A glutamate on a helix, with nonpolar side chains close by, marks the site on our target, a CENP-V/GFA domain-containing protein from Halomonadaceae. The binder is a nanobody. All structures and binding outcomes here are computed, not measured.

Target sequence: MSNGPFYQGDCGCGAVTLMATGAPLGAADCDCPDCCGEDGSATRLLFWPEVSVQFAGGFDELEHHRARHGGEKLRCRRCQEWVLTIHEEAGIMALPAEVLPEMTEPVVDDAALLDRLGHR

Starting nanobody: QVQLQESGGGLVQAGGSLRLSCAASGSILSIYPITWYRQAPGKQREWVATMAPDGNTFYASSVEGRFTLSRDNAKNTVYLQMNSLKPEDTAVYYCNLQRFTTQYWGQGTQVTVSS

Folding the sequences together gives this model.
């Protein structure tokens, strides 16, 4: 039996799969140019320690893009959906909440994470 | 730099047990998760189990209750104890370490479960 919570997720089309283990560091809604939806709406981000997020499949399907805030944005090559953004120096991965649909527990908002990670 | 080596595979009867080892170079087990995958001929590689750096363990539903992870930090080794083995567990088992998007793989060890 697993020793704690874990959450499975994917890019939406299933080509890229991943899991996050334990709890996120926090959440924030971000509408910066790298994070907003097609209509300009904010995207809810869950921030995880890098070591808590494991890709499970589709390693060859990831496209890497440099974000304006300096992070490395990863998209699925097949469906073009945003999978996550890597903040390497901070050791943090930011995941759109929709990537982890099983994550339904409340997460503490911490908008200061946006400032720390250069989202604006 | 990161080197992983699996061992412990072999041929066993259904219902039997094996213990796989994944020896890692350096003292990286307390920093990075170690994951076991398996791949049967003609199939996609399948996640089996993950040991997080804090020592928490996570298992695929197909193996939960039968497989158990443990580690020996002094030997930089993660173990996968496999009990109640079934023919469908037959595969090459790989250990893996991930740093961001970089994947480090061992060479694999064959597990064959006969009926």
């Amino acid at each position: 039996m697993s020793n704690g919570p874990f959450y499975q997720g994917d890019c939406g089309c299933g080509a890229v799969t991943l899991m996050a283990t334990g709890a996120p560091l926090g959440a924030a809604d971000c509408d910066c140019p790298d994070c907003c939806g097609e209509d300009g709406s904010a995207t809810r981000l869950l921030f995880w320690p890098e070591v808590s997020v494991q890709f499970a499949g589709g390693f060859d399907e990831l496209e890497h893009h440099r974000a304006r805030h300096g992070g490395e944005k990863l998209r699925c090559r097949r469906c073009q959906e945003w999978v996550l953004t890597i903040h390497e120096e901070a050791g943090i991965m930011a995941l759109p909440a929709e990537v982890l649909p099983e994550m339904t527990e409340p997460v503490v908002d911490d908008a200061a994470l946006l400032d720390r990670l250069g989202h604006r | 730099q990161v080197q992983l080596q699996e061992s412990g595979g072999g041929l066993v009867q259904a219902g039997g047990s094996l213990r796989l080892s994944c020896a890692a170079s350096g003292s990286i087990l307390s920093i990075y998760p170690i994951t076991w995958y398996r791949q049967a001929p003609g199939k996609q590689r399948e996640w089996v189990a993950t040991m997080a750096p804090d020592g928490n363990t996570f298992y695929a539903s197909s193996v939960e209750g039968r497989f158990t992870l443990s580690r020996d930090n002094a030997k930089n080794t993660v173990y996968l104890q496999m009990n109640s083995l079934k023919p469908e567990d037959t595969a090459v088992y790989y250990c893996n370490l991930q740093r961001f998007t970089t994947q480090y793989w061992g060479q694999g060890t064959q597990v064959t479960v006969s009926s």

Numbering is sequential along each chain, and residues are the binder's unless assigned to the target. Each step alters the parent sequence, the best design so far.

Y59 in CDR2 touches target M1 and S2, while T101 in CDR3 rests against target F55 and H64. Is predicted binding lower or higher after Y59L+T101Q? Lower. L59 finds no steady partner, and Q101 trades target F55 for I86. Either change could be responsible, and neither is kept.

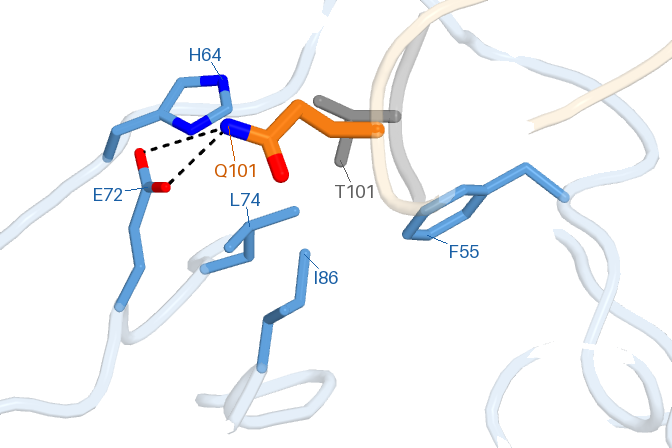
T101Q near target F55, H64 and I86, with the old side chain gray, the new one orange and the target blue. Dashes in these pictures mark polar contacts in a single prediction; the discussion ignores those that don't recur across predictions.

Q98 hydrogen-bonds to target Q54 and the backbone of V53 and F55; F100 lies against target E50, I86, E88 and G91. Can Q98Y+F100Y out-bind the parent sequence in the model? No, it falls far short. No reliable bound arrangement emerges, perhaps because a bulky tyrosine cannot reproduce the glutamine's hydrogen bonds.

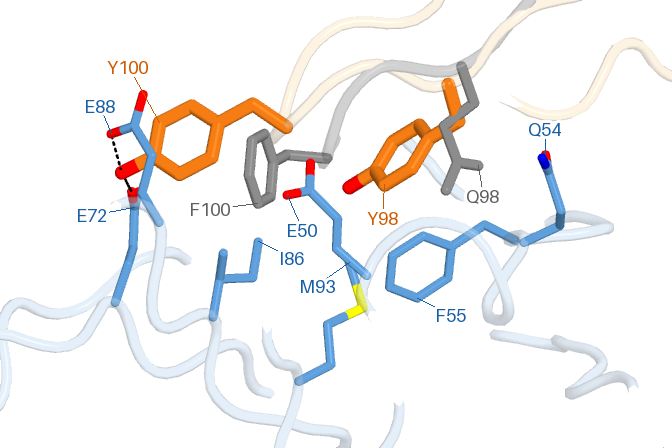
Q98Y+F100Y with target E50, Q54, F55 and I86.

F58 covers target G4, F6 and T21. Where should F58L+F100Y, which also revisits the ring beside target E50, rank in predicted binding? Far below the parent sequence. L58 loses target G4, and Y100 loses target I86 and G91, suggesting that an added hydroxyl suits this partly nonpolar patch poorly.

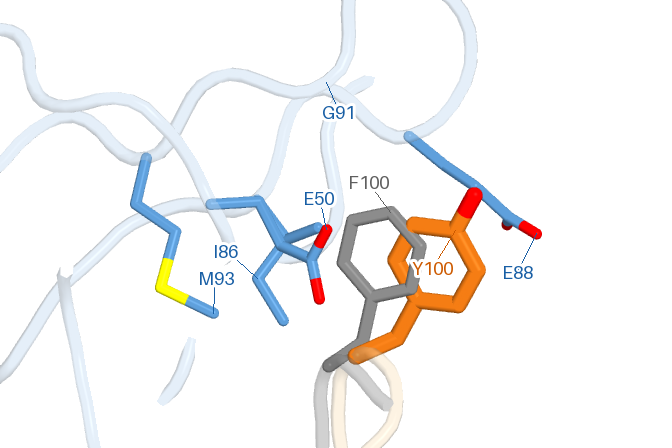
F100Y among target E50, I86, E88 and G91.

D54 and T102 have no steady partners, unlike T101 beside target F55 and H64. Does D54E+T101I+T102R lower or raise predicted binding? It lowers it greatly. I101 retains only target H64, while E54 and R102 remain unengaged. These contacts hardly explain so large a drop.

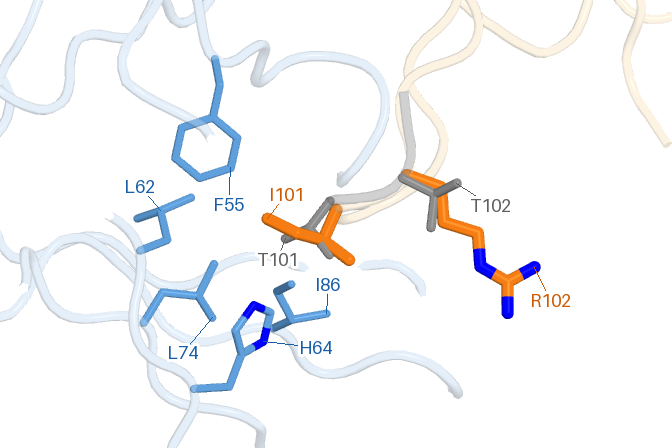
T101I+T102R near target F55, H64 and L74.

P33 touches target V51, T50 grazes target M19, and F58 spans target G4, F6 and T21. Can P33G+T50Y+F58N beat the parent sequence? No, the prediction is a tie, so the parent stays. G33 loses contact, but Y50 reaches target T21 and Q54 and hydrogen-bonds to the V51 backbone. N58 touches target F6 and hydrogen-bonds to S2. Gains plausibly offset losses.

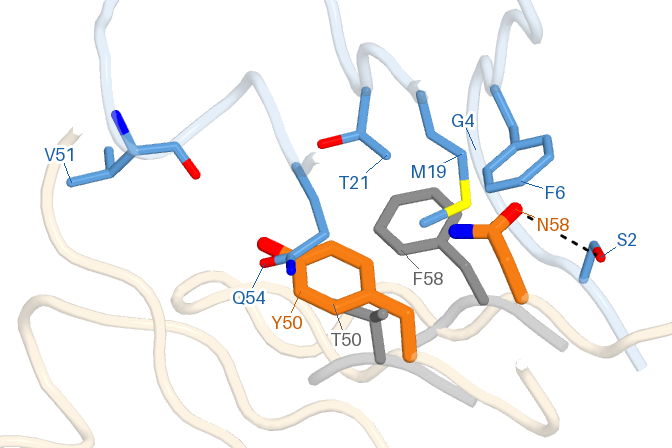
T50Y+F58N with target S2, F6, T21, V51 and Q54.

Y32 in CDR1 only brushes target E50 and V51, and Q103 leans on target F59. How should Y32R+Q103M rank in predicted binding? Above the parent sequence, which it replaces. R32 forms a salt bridge with target E50, and M103 offers target F59 a nonpolar neighbor. Both pairings make chemical sense, though neither is tested alone.

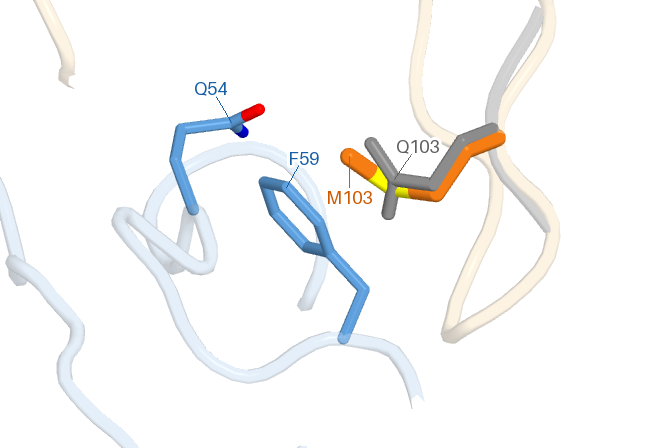
Q103M beside target Q54 and F59.

P33 now touches target V51 and Q54, while F58 still meets target G4, F6 and T21. Is modelled binding weaker or stronger after P33K+F58Y? Essentially the same, and the pair is set aside. Both keep their partners. K33 adds a hydrogen bond to the target V53 backbone, as do T35 and Y37 to target Q54. Such bonds may merely repay the cost of displacing water.

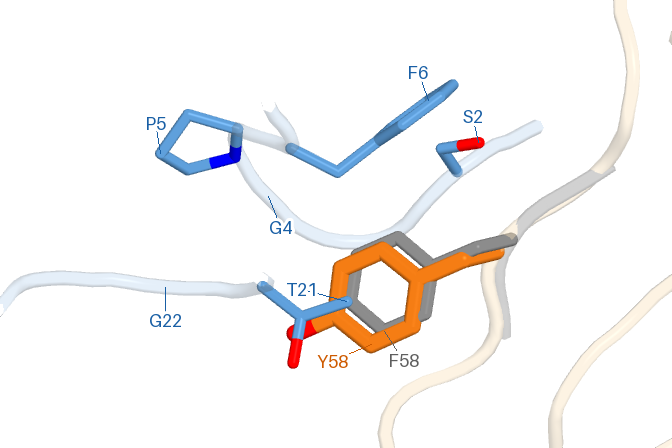
F58Y near target G4, F6 and T21.

G55 has no lasting contact, whereas F100 now meets target E50, I86, E88, G91 and M93. Is G55N+F100L expected to out-bind the parent sequence? No, it falls short. N55 just skims target N3. L100 loses target G91 and M93 and its backbone hydrogen bond to target E50, so leucine probably underfills the space.

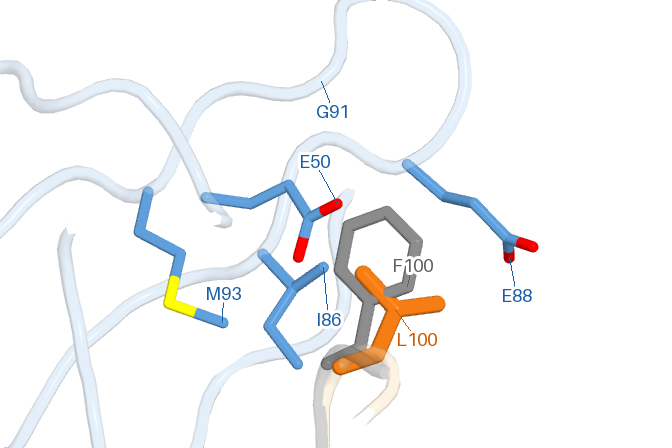
F100L among target E50, I86, G91 and M93.

Q98 hydrogen-bonds to the target backbone at V53 and F55, and F100 occupies the patch around target I86. Where does Q98L+F100L rank in predicted binding? Far below the parent sequence. The variant cannot be placed on the target with confidence. A leucine side chain makes no hydrogen bonds, so Q98L likely compounds the loss of the ring.

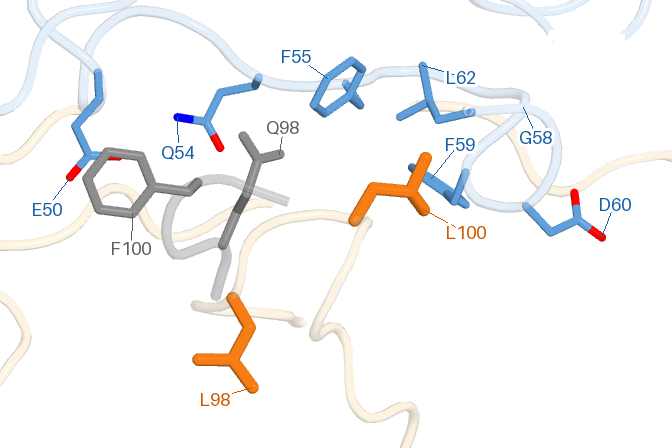
Q98L+F100L laid onto the parent's pose, near target E50, Q54 and F55.

T57 hydrogen-bonds through its backbone to target N3, while F100 reaches target G91 and M93. Does computed binding fall or rise with T57S+F100L? It falls. S57 only grazes the target's N-terminal segment, where neighboring contacts reshuffle. L100 again misses target G91 and M93, which casts further suspicion on removing the ring.

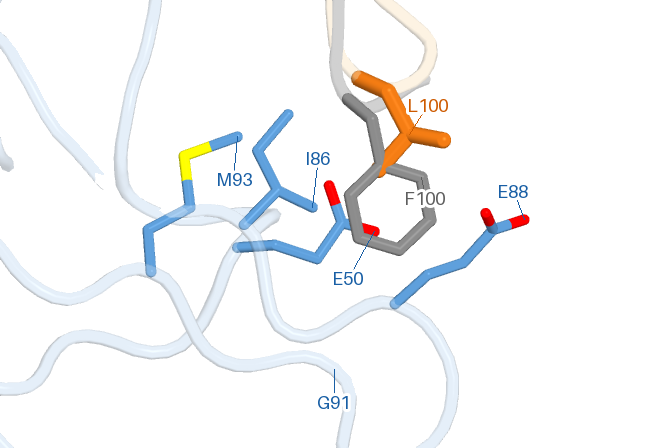
F100L with target E50, E88, G91 and M93.

Can T57N+Q98L, replacing the partners of target N3 and the target V53 and F55 backbone, out-bind the parent sequence? No, it is predicted to be far weaker. No dependable pose appears even with F100 intact. Every variant lacking Q98 has shared this result, suggesting that its amide anchors the interface.

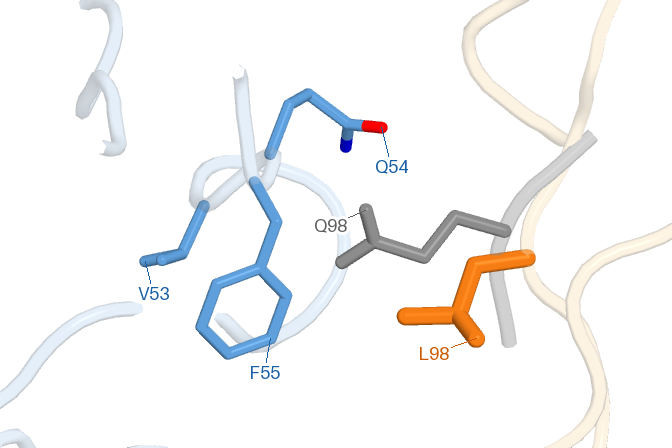
Q98L laid onto the parent's pose, beside target V53, Q54 and F55.

N56 rests on target N3, and T101 on target F55 and H64. How should N56S+T101R rank in modelled binding? Below the parent sequence. R101 forms a salt bridge with target E72 and touches H64, L74 and I86, but leaves F55. S56 nearly releases target N3, and F100 loses target M93. The long arginine may disturb its neighbor.

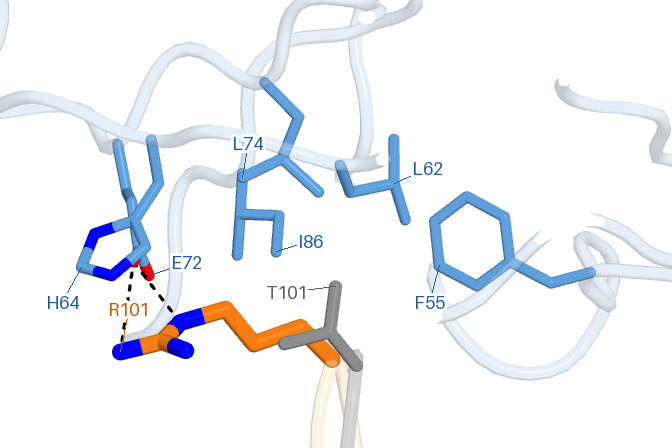
T101R among target H64, E72, L74 and I86.

T57 holds target N3, F58 covers target G4, F6 and T21, and T101 meets target F55 and H64. Is predicted binding lower or higher after T57F+F58Y+T101A? Higher, and all three substitutions carry forward. F57 has no steady contact, Y58 keeps target F6 and T21, and A101 only brushes its surroundings. Several contacts with the target's N-terminus vanish, while R32 and P53 gain target V51 and A52 gains target T21. The binder may be settling more closely against the folded surface.

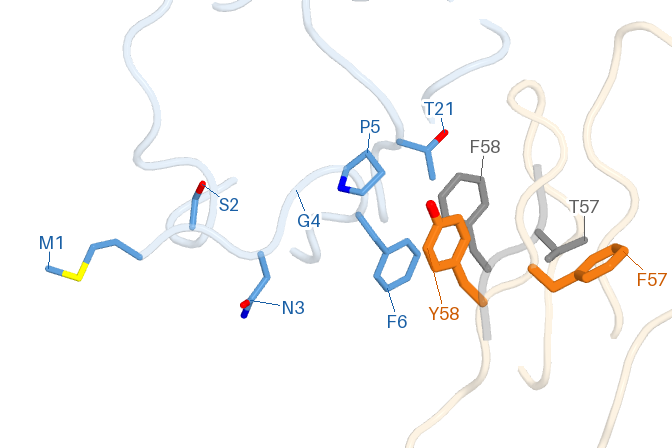
T57F+F58Y near target N3, G4, F6 and T21.

P33 sits against target V51 and Q54, and T50 against target M19. Can P33F+T50W outdo the new parent sequence in predicted binding? No, it ties and is not kept. F33 touches only target V51, while W50 spreads over target F6, M19, A20, T21, S52 and Q54. However, R32 loses its salt bridge, which may cancel the added packing.

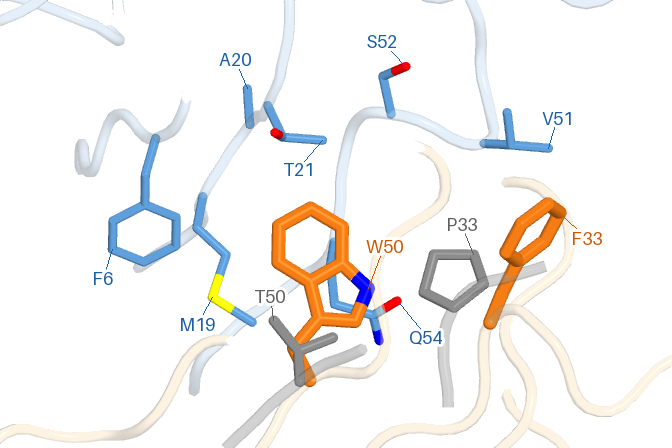
P33F+T50W with target F6, M19, T21, V51 and Q54.

T35 scarcely reaches target M19 and Q54, and P53 touches target V51. Where should T35L+P53Y rank in predicted binding? Above the parent sequence, so it takes over. L35 presses against target Q54 and Y53 against target V51. The larger side chains may fit more snugly, although R32 loses target V51 and Q98 loses its hydrogen bond to target V53.

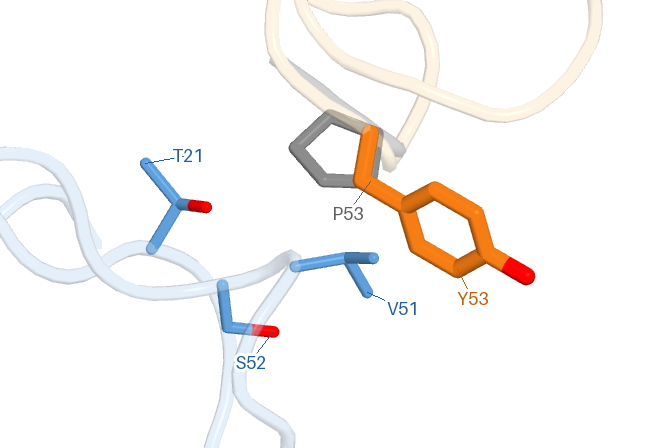
P53Y near target T21, V51 and S52.

A52 contacts target T21, and F100 still lies against target E50, I86, E88, G91 and M93. Is expected binding lower or higher after A52S+F100V? Lower. S52 keeps target T21, and V100 keeps the backbone hydrogen bond to target E50 but misses G91 and M93. That lost reach seems to outweigh new contacts from Y53 and Y58.

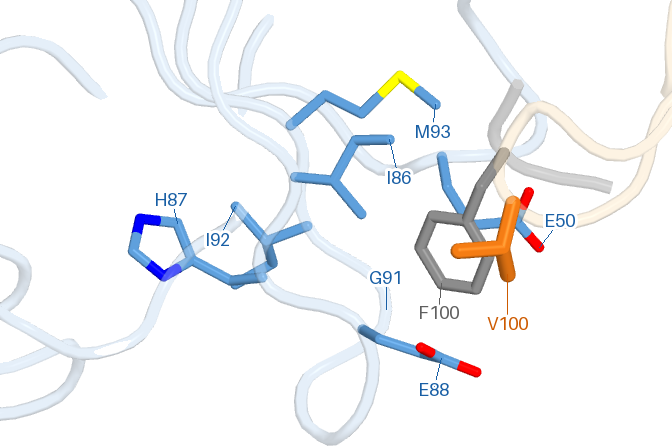
F100V among target E50, I86, G91 and M93.

The best design therefore carries Y32R+T35L+P53Y+T57F+F58Y+T101A+Q103M. It is predicted to bind far better than the starting nanobody, with a confidently modelled interface.

Final sequence: QVQLQESGGGLVQAGGSLRLSCAASGSILSIRPILWYRQAPGKQREWVATMAYDGNFYYASSVEGRFTLSRDNAKNTVYLQMNSLKPEDTAVYYCNLQRFATMYWGQGTQVTVSS

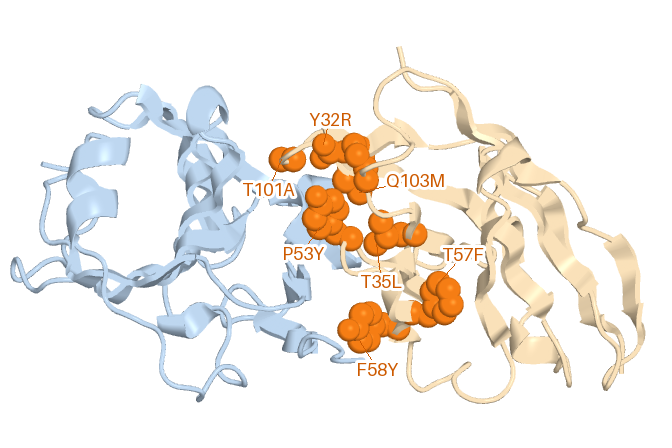
The final complex, with the target pale blue, the binder pale orange and side chains changed from the start as orange spheres.

The predictions favor keeping two CDR3 residues: glutamine at 98, hydrogen-bonding to the target F55 backbone, and phenylalanine at 100, reaching from target E50 to G91 and M93. Around them, they favor a positive charge at 32 facing target E50, leucine at 35 against target Q54, tyrosine at 53 against target V51, a small residue at 101, and a nonpolar one at 103 beside target F59. Aromatic Y37, W47, Y58 and W105 cover the surface around target F6, M19, T21 and F59.

Since substitutions always arrive in groups, these individual preferences are inferences. The predictions argue against replacing Q98, shrinking F100 or giving it a hydroxyl, and enlarging residue 101. They also suggest that extra contacts are worth little when they disturb existing ones, and that a grip on the target's N-terminus is dispensable.